A lysine near the start of a helix, flanked by acidic side chains, was the most distinctive residue of this site on a Spy/CpxP family protein refolding chaperone from Bradyrhizobium. Further along, the same helix presented a largely nonpolar face.

Target sequence: MLHPAGKQKEALDRLGEATAKGVEGLQAACPNDVPLTPVGRLEAMQHRLEAMLQAAKLVEPALDEFYATLSSEQKARFNTLQQRAGS

Starting antibody Fv: VH: QVQLQQSGGGSVKPGGSLKLSCSASGFPVQFYPFSWVRQTPEKRLEWVASMYLFGIIFYPDTVKGRFTISRDTVKNIVYLQMSSLRSEDTAMYYCVRNQGSKRYWGQGTTVTVSS VL: DVLLTQTPLSLPVSLGEQASISCRSSQSVDDDDGYSYLEWYLQKPGQSPKLLIYKVSNRASGVPDRFSGSGSGTDFTLKISRVEAEDLGIYYCFQDYEYTLTFGGGTKLEIK

Computed backbone of the complex, before any changes:
Amino acid sequence: MLHPAGKQKEALDRLGEATAKGVEGLQAACPNDVPLTPVGRLEAMQHRLEAMLQAAKLVEPALDEFYATLSSEQKARFNTLQQRAGS
Amino acid sequence: QVQLQQSGGGSVKPGGSLKLSCSASGFPVQFYPFSWVRQTPEKRLEWVASMYLFGIIFYPDTVKGRFTISRDTVKNIVYLQMSSLRSEDTAMYYCVRNQGSKRYWGQGTTVTVSS
Amino acid sequence: DVLLTQTPLSLPVSLGEQASISCRSSQSVDDDDGYSYLEWYLQKPGQSPKLLIYKVSNRASGVPDRFSGSGSGTDFTLKISRVEAEDLGIYYCFQDYEYTLTFGGGTKLEIK
Repeated sequence: MLHPAGKQKEALDRLGEATAKGVEGLQAACPNDVPLTPVGRLEAMQHRLEAMLQAAKLVEPALDEFYATLSSEQKARFNTLQQRAGS
Repeated sequence: QVQLQQSGGGSVKPGGSLKLSCSASGFPVQFYPFSWVRQTPEKRLEWVASMYLFGIIFYPDTVKGRFTISRDTVKNIVYLQMSSLRSEDTAMYYCVRNQGSKRYWGQGTTVTVSS
Repeated sequence: DVLLTQTPLSLPVSLGEQASISCRSSQSVDDDDGYSYLEWYLQKPGQSPKLLIYKVSNRASGVPDRFSGSGSGTDFTLKISRVEAEDLGIYYCFQDYEYTLTFGGGTKLEIK
């Protein structure tokens, strides 16, 4: 259970905001139409990969900040959640 | 565009159960904090559940053990399962997508608990 | 839990007059950096609540500058310098410090 002082809650809120902004970028990189040519499809893939990179750049520092607010016990529980989500 | 469409309300006798749905479109629900907030007939606003990133969940003592917030990320729906309902649970229930101070409210769903 | 007490419960005003609404919390909602996690909402008839003010004094996007918030610690105030017809409805203060979310009891702003 996370019952943090204001700093942990604010870090979680910033992580949520970073994630939301990253999701917006990913959605914007997913166009409505499938390109007809192999070169167009490759260019669409490149655009999507760049959006993924920008999302990671937004989220990683916010996640690091949030993780730093966790106690050792909270970190242990959080690491277990990440392993299950990764499977 | 961001939309929250609520359903699942209705009338039920005390001790009964209802499951409220909040169907989201325009964004995936797993990346946003959600809250359920109810407005009583006396126009009081009361928080009843929150779900944050990573499935972190909070309830007030008034509903803890009776209400459960959950989600289905495939259907893109946030739920509020209510059980052991009491007359004081009669209210308009709103789902709310939170993002710091940025909040999107659903249209509300009425729940009436009466004999 | 933090309790929020609003006064008055009903506030009749004439258009163009100033209105002032008080919110008192049972404990401080300040963080270590001195920021208070207090917000103000307006609910117009038939609508969901809409954010007016966050962190005590910051106006949300699109909120006219006739709305101002102030206060610290446990005592907070919302002022409307010149009430317009679109400002009528129920005002709520709100806090979300430490994941316990609480609304004030509401203040109905209405025409005399």

All structures were computed and all binding outcomes inferred from them, with nothing measured. Numbering is sequential along each chain. Binder residues are marked VH or VL, and unmarked residues belong to the target.

## Step 1: VH P28L + VH L53F

Predicted engagement of the target waned with VH P28L + VH L53F. The proline in CDR-H1 had rested on V23, and the leucine in CDR-H2 on L15 and G16. The variant could not be placed reliably. A phenyl ring may have been too bulky against the helix, although either mutation could have been responsible.

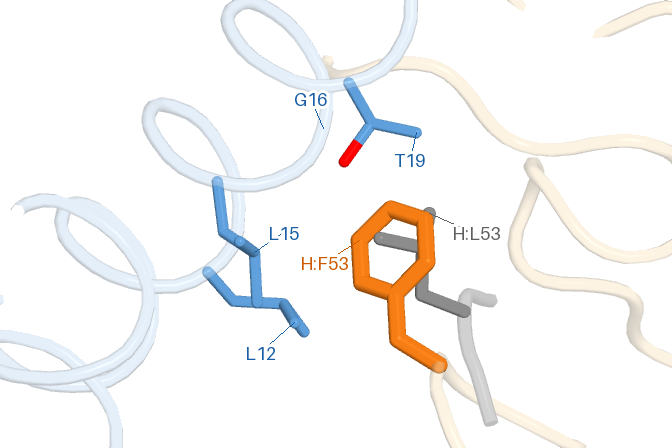
VH L53F beside L12, L15, G16 and T19, with the old side chain gray, the new one orange and target residues blue. In every panel, a dashed line is a polar contact in that particular model; the text goes by what most predictions agree on, which may be fewer bonds.

## Step 2: VH L53N + VL D33A

With VH L53N + VL D33A, predicted affinity fell, and no dependable pose emerged. The CDR-L1 aspartate had only grazed K7. A polar amide replacing the leucine against L15 seemed the likelier cause, since it would be costly to bury there.

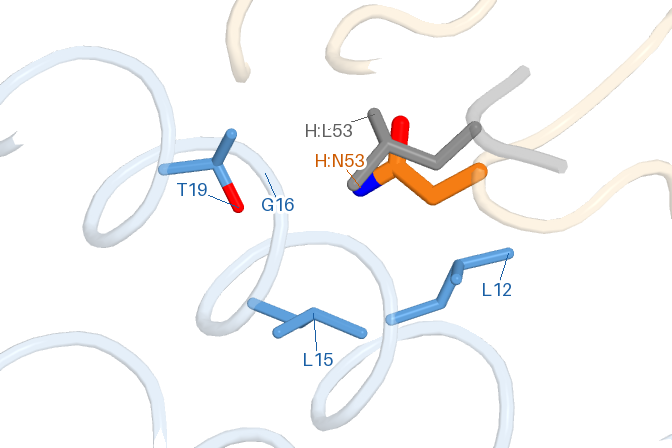
VH L53N beside L12, L15, G16 and T19.

## Step 3: VH L53V + VH G55K

The binder carrying VH L53V + VH G55K outperformed the starting design in predicted binding and became the parent sequence. The smaller, still nonpolar valine kept L15 and G16, while the lysine reached L81 from a position that had lacked steady contact.

Nearby, VH F54 gained a backbone hydrogen bond to Q82, and VH I56 exchanged L2 for F66 and F78. VH F58 left M1, and VL Y99 left P4. CDR-H2 appeared better seated among the target's hydrophobic residues, though neither mutation could be credited alone.

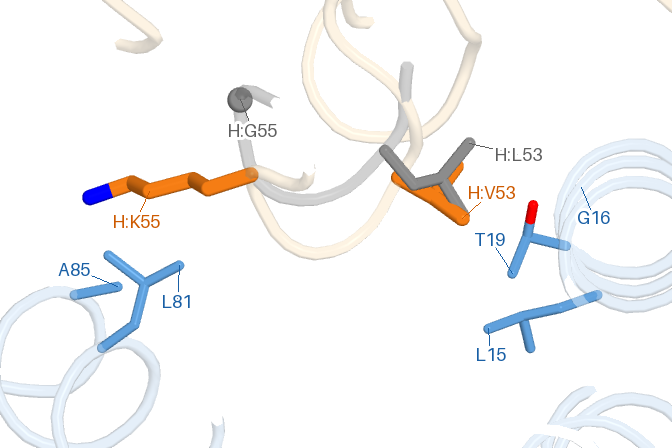
VH L53V + VH G55K with L15, G16, T19, L81 and A85.

## Step 4: VH G26F + VL Y97W

The VH G26F + VL Y97W change hurt predicted binding. The CDR-H1 glycine had lightly contacted Q27, and the CDR-L3 tyrosine had lain against G6. Both replacements added bulk, but without a trustworthy pose, crowding remained only a guess.

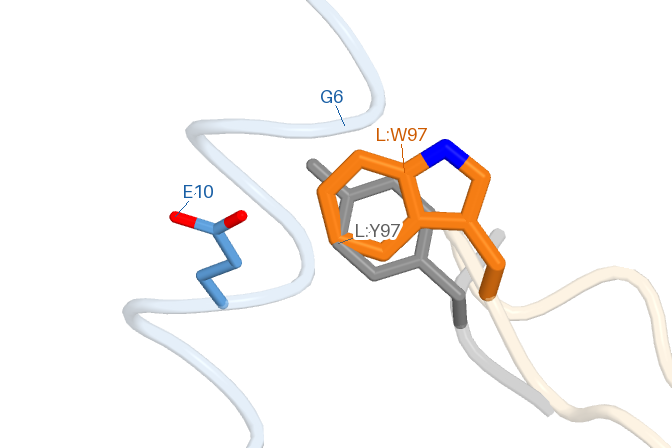
VL Y97W, overlaid on the earlier design's pose, near G6 and E10.

## Step 5: VH Q99V

Introducing VH Q99V gave tighter predicted binding, and the mutation was kept. In CDR-H3, glutamine had only brushed A20 and E24, whereas valine packed against E17. VH V53 also reached T19, and VH K55 hydrogen-bonded to the R84 backbone. A compact nonpolar group probably suited the hydrocarbon portion of E17 better than a flexible amide did.

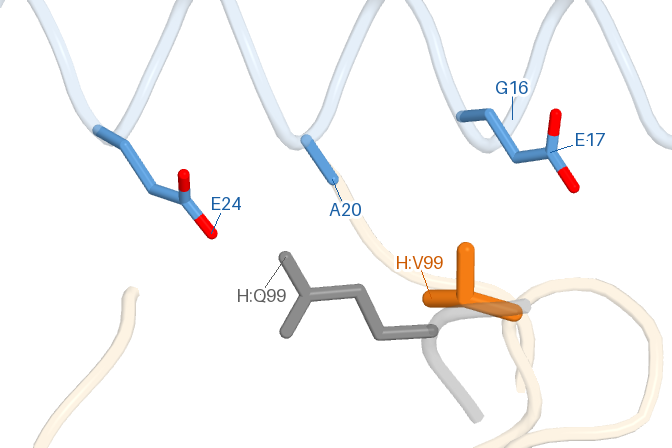
VH Q99V among G16, E17, A20 and E24.

## Step 6: VH F27Y + VH Y32L

Modelled engagement by the VH F27Y + VH Y32L variant waned sharply, leaving no reliable pose. In CDR-H1, the phenylalanine had scarcely reached Q27, while the tyrosine had covered A20. Leucine may have been unable to cover that small residue as a broad ring could, although the added hydroxyl at VH position 27 might also have mattered.

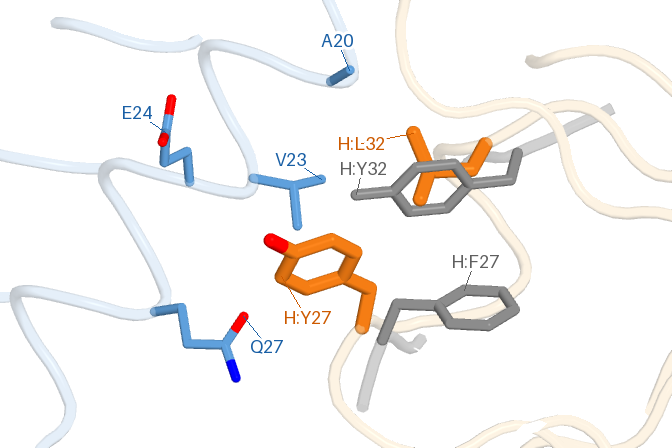
VH F27Y + VH Y32L near A20, V23, E24 and Q27.

## Step 7: VH F27L + VL Y97L

With VH F27L + VL Y97L, computed affinity fell steeply, and the binder's placement became uncertain. The two rings had made only glancing contact with Q27 and G6, respectively, too little to explain the loss. One or both may have supported the shape of a loop.

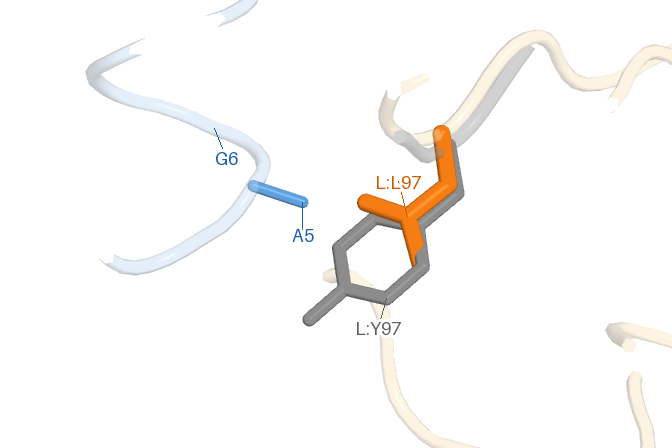
VL Y97L, overlaid on the earlier design's pose, near A5 and G6.

## Step 8: VH V99N

The binder carrying VH V99N fell far short of the parent sequence in predicted binding. Valine had packed on E17, while the asparagine variant yielded no credible pose. Both amides tried here fared worse than valine, suggesting that the position needed nonpolar character and that shortness alone was insufficient.

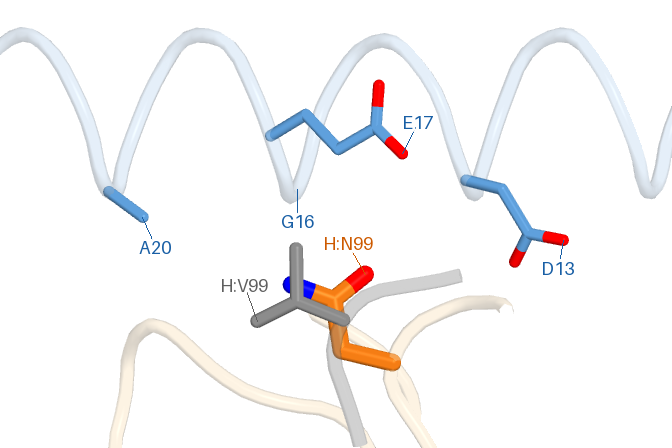
VH V99N among D13, G16, E17 and A20.

## Step 9: VH Y52H + VL E98D

The VH Y52H + VL E98D change helped predicted binding and was carried forward. The CDR-H2 tyrosine had leaned on K9 and L12. Histidine retained L12 and added a hydrogen bond to D13. In CDR-L3, aspartate preserved the glutamate's contact with A5 and added backbone hydrogen bonds with H3 and G6.

VH I56 regained L2 and VH F58 met H3 and P4, although VH V53 lost T19 and VL Y99 lost Q8. Together, the shorter side chains may have let the target's N-terminal loop settle closer.

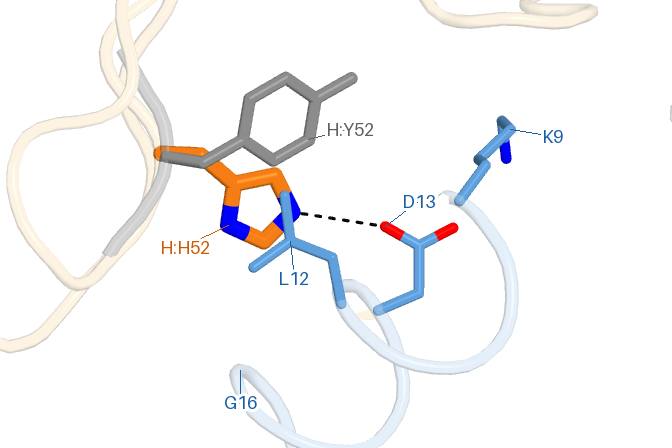
VH Y52H beside K9, L12, D13 and G16.

## Step 10: VH I57T + VL Y99F

Introducing VH I57T + VL Y99F gave much looser predicted binding. The CDR-L3 phenylalanine still packed on K9 and L12 but lacked the tyrosine's hydrogen bonds to D13 and the K9 backbone. CDR-H2 also lost contacts with L2, H3 and P4. The missing hydroxyl was the likeliest cause, as neither residue at VH position 57 steadily touched the target, though an indirect effect remained possible.

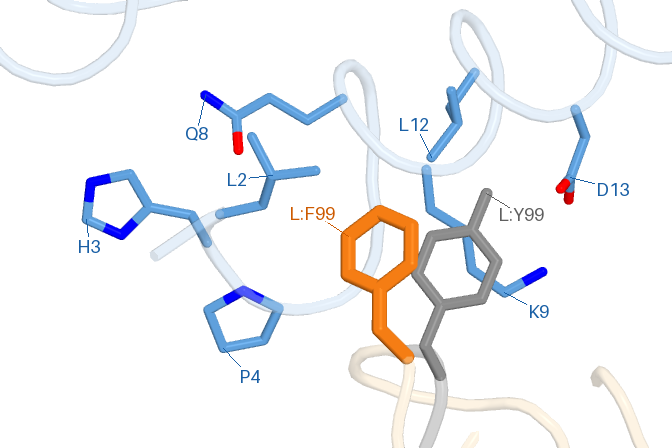
VL Y99F with L2, H3, P4, Q8, K9, L12 and D13.

## Step 11: VH P33L + VL D31R

Predicted engagement intensified with VH P33L + VL D31R, and both joined the parent sequence. The CDR-L1 aspartate had sat near the similarly charged E10. Arginine formed a salt bridge there, packed on K9 and hydrogen-bonded to the G6 backbone. Turning repulsion into attraction plausibly explained the gain. VH position 33 made no steady contact before or after, but nearby VH F31 gained a backbone hydrogen bond to T19, so the leucine may have contributed.

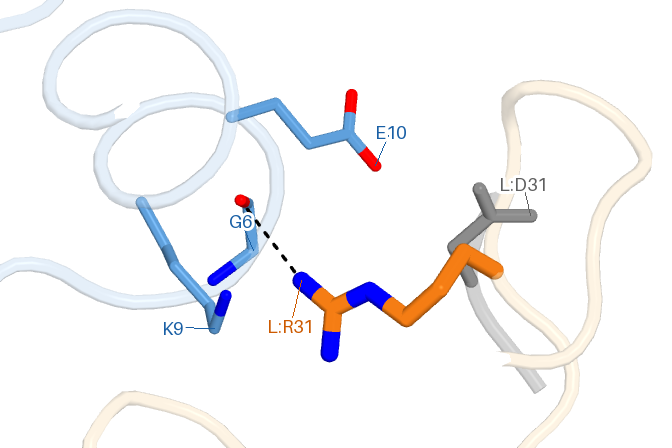
VL D31R beside G6, K9 and E10.

## Step 12: VH F27H + VH F54L

With VH F27H + VH F54L, expected affinity dropped a long way. The CDR-H2 leucine kept F78 and Q82 but no longer reached L15 or L63, suggesting an underfilled hydrophobic pocket. VH I56 also lost F78, and VH K55 its bond to R84. Histidine gave up only a faint contact with Q27, yet every pair that replaced VH F27 had fared very poorly, so the blame could have been shared.

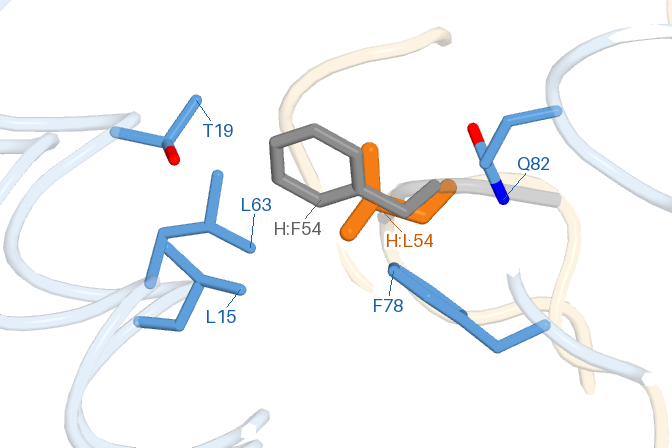
VH F54L among L15, T19, L63, F78 and Q82.

## Step 13: VH F31I + VH Y32V

The binder carrying VH F31I + VH Y32V greatly underperformed the parent sequence in modelled binding. Isoleucine still lay on T19 and V23 but lost the backbone hydrogen bond to T19, while valine lost the tyrosine's hold on A20 and V23. Hydrogen bonds from VH G26 to Q27 and VH H52 to D13 also disappeared. The branched side chains apparently could not span this helix face as the rings had.

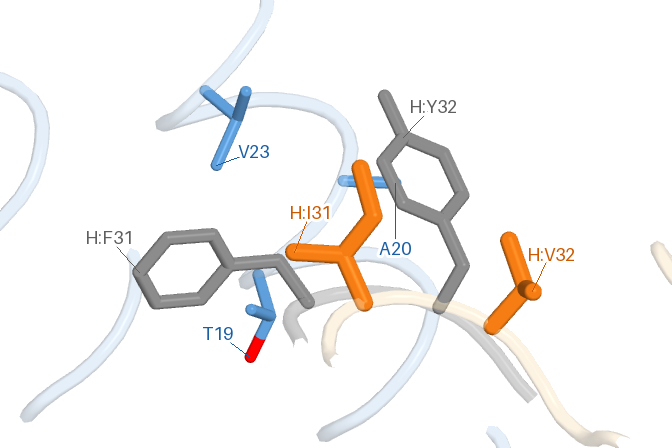
VH F31I + VH Y32V facing T19, A20 and V23.

## Step 14: VL D96Q + VL Y99T

The VL D96Q + VL Y99T change hurt computed binding. Glutamine removed a like charge near D13 but sacrificed the salt bridge to K9. Threonine touched only K9, losing P4, L12, D13 and the tyrosine's hydrogen bonds. Gains elsewhere, including a hydrogen bond from VH Y32 to E24, evidently did not make up for these CDR-L3 losses.

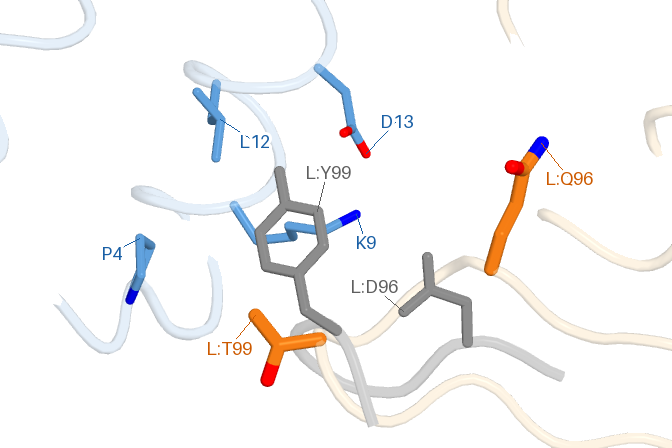
VL D96Q + VL Y99T near P4, K9, L12 and D13.

## Step 15: VH P28S + VL Y99V

Introducing VH P28S + VL Y99V loosened predicted binding. Serine lost the proline's contact with V23, and CDR-H1 shed backbone hydrogen bonds to T19 and Q27. Valine kept P4 and K9 but neither reached L12 and D13 nor replaced the tyrosine's hydrogen bonds. Either set of losses could have accounted for the result.

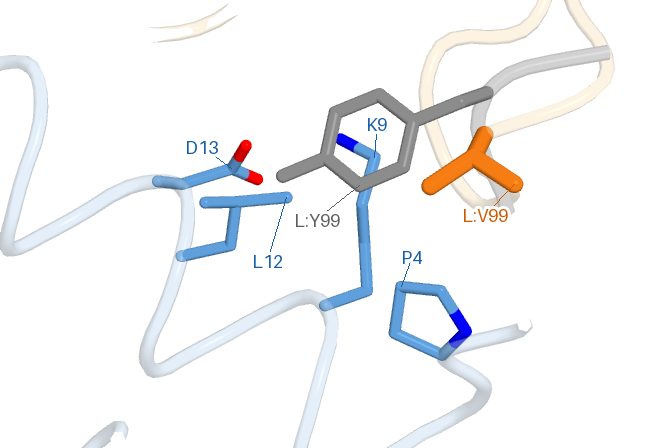
VL Y99V near P4, K9, L12 and D13.

## Step 16: VL D96F + VL D98E

Predicted engagement waned with VL D96F + VL D98E. Phenylalanine forfeited the K9 salt bridge and found no steady contact. The longer glutamate traded H3, A5 and G6 for a backbone hydrogen bond to K9. Short acidic side chains seemed to suit this part of CDR-L3, although their separate contributions were unresolved.

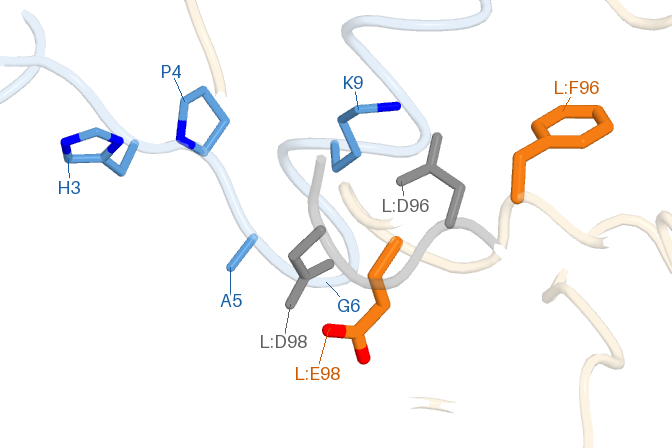
VL D96F + VL D98E with H3, P4, A5, G6 and K9.

## The resulting design

The best design came from step 11 and was predicted to bind far better than the start, with a confidently modelled interface. It carried VH P33L + VH Y52H + VH L53V + VH G55K + VH Q99V + VL D31R + VL E98D.

Final sequence: VH: QVQLQQSGGGSVKPGGSLKLSCSASGFPVQFYLFSWVRQTPEKRLEWVASMHVFKIIFYPDTVKGRFTISRDTVKNIVYLQMSSLRSEDTAMYYCVRNVGSKRYWGQGTTVTVSS VL: DVLLTQTPLSLPVSLGEQASISCRSSQSVDRDDGYSYLEWYLQKPGQSPKLLIYKVSNRASGVPDRFSGSGSGTDFTLKISRVEAEDLGIYYCFQDYDYTLTFGGGTKLEIK

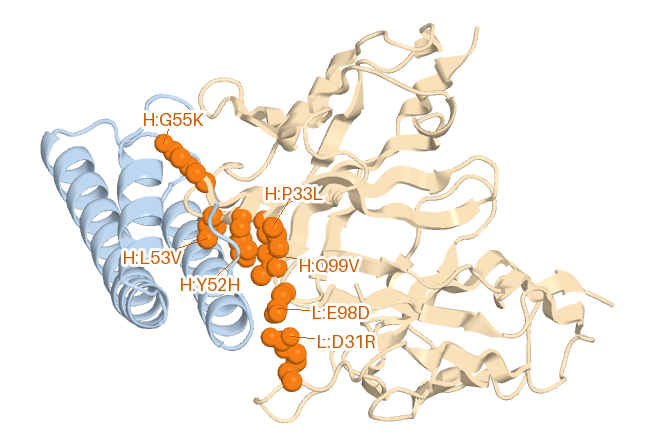
The final complex, with the target pale blue, the binder pale orange and side chains that differ from the start as orange spheres.

## What the predictions favored

Around K9, E10 and D13, the predictions favored complementary charges and hydrogen bonds: VL D96 for K9, VL R31 for E10, and VH H52 and VL Y99 for D13. The short VL D98 suited the adjoining N-terminal loop.

On the nonpolar surface, they favored rings at VH F31, VH Y32 and VH F54, compact hydrophobic side chains at VH V53 and VH V99, and packing from VH P28 and VH I56. The long VH K55 reached L81 and the backbone beyond it.

They argued most directly against an amide at VH position 99. On the less certain evidence of paired mutations, they also disfavored an aromatic or polar residue at VH position 53, an acid facing E10, shrinking those three VH rings, losing the K9 salt bridge or the VL Y99 hydroxyl, and replacing VH F27 or VL Y97 despite their sparse contacts.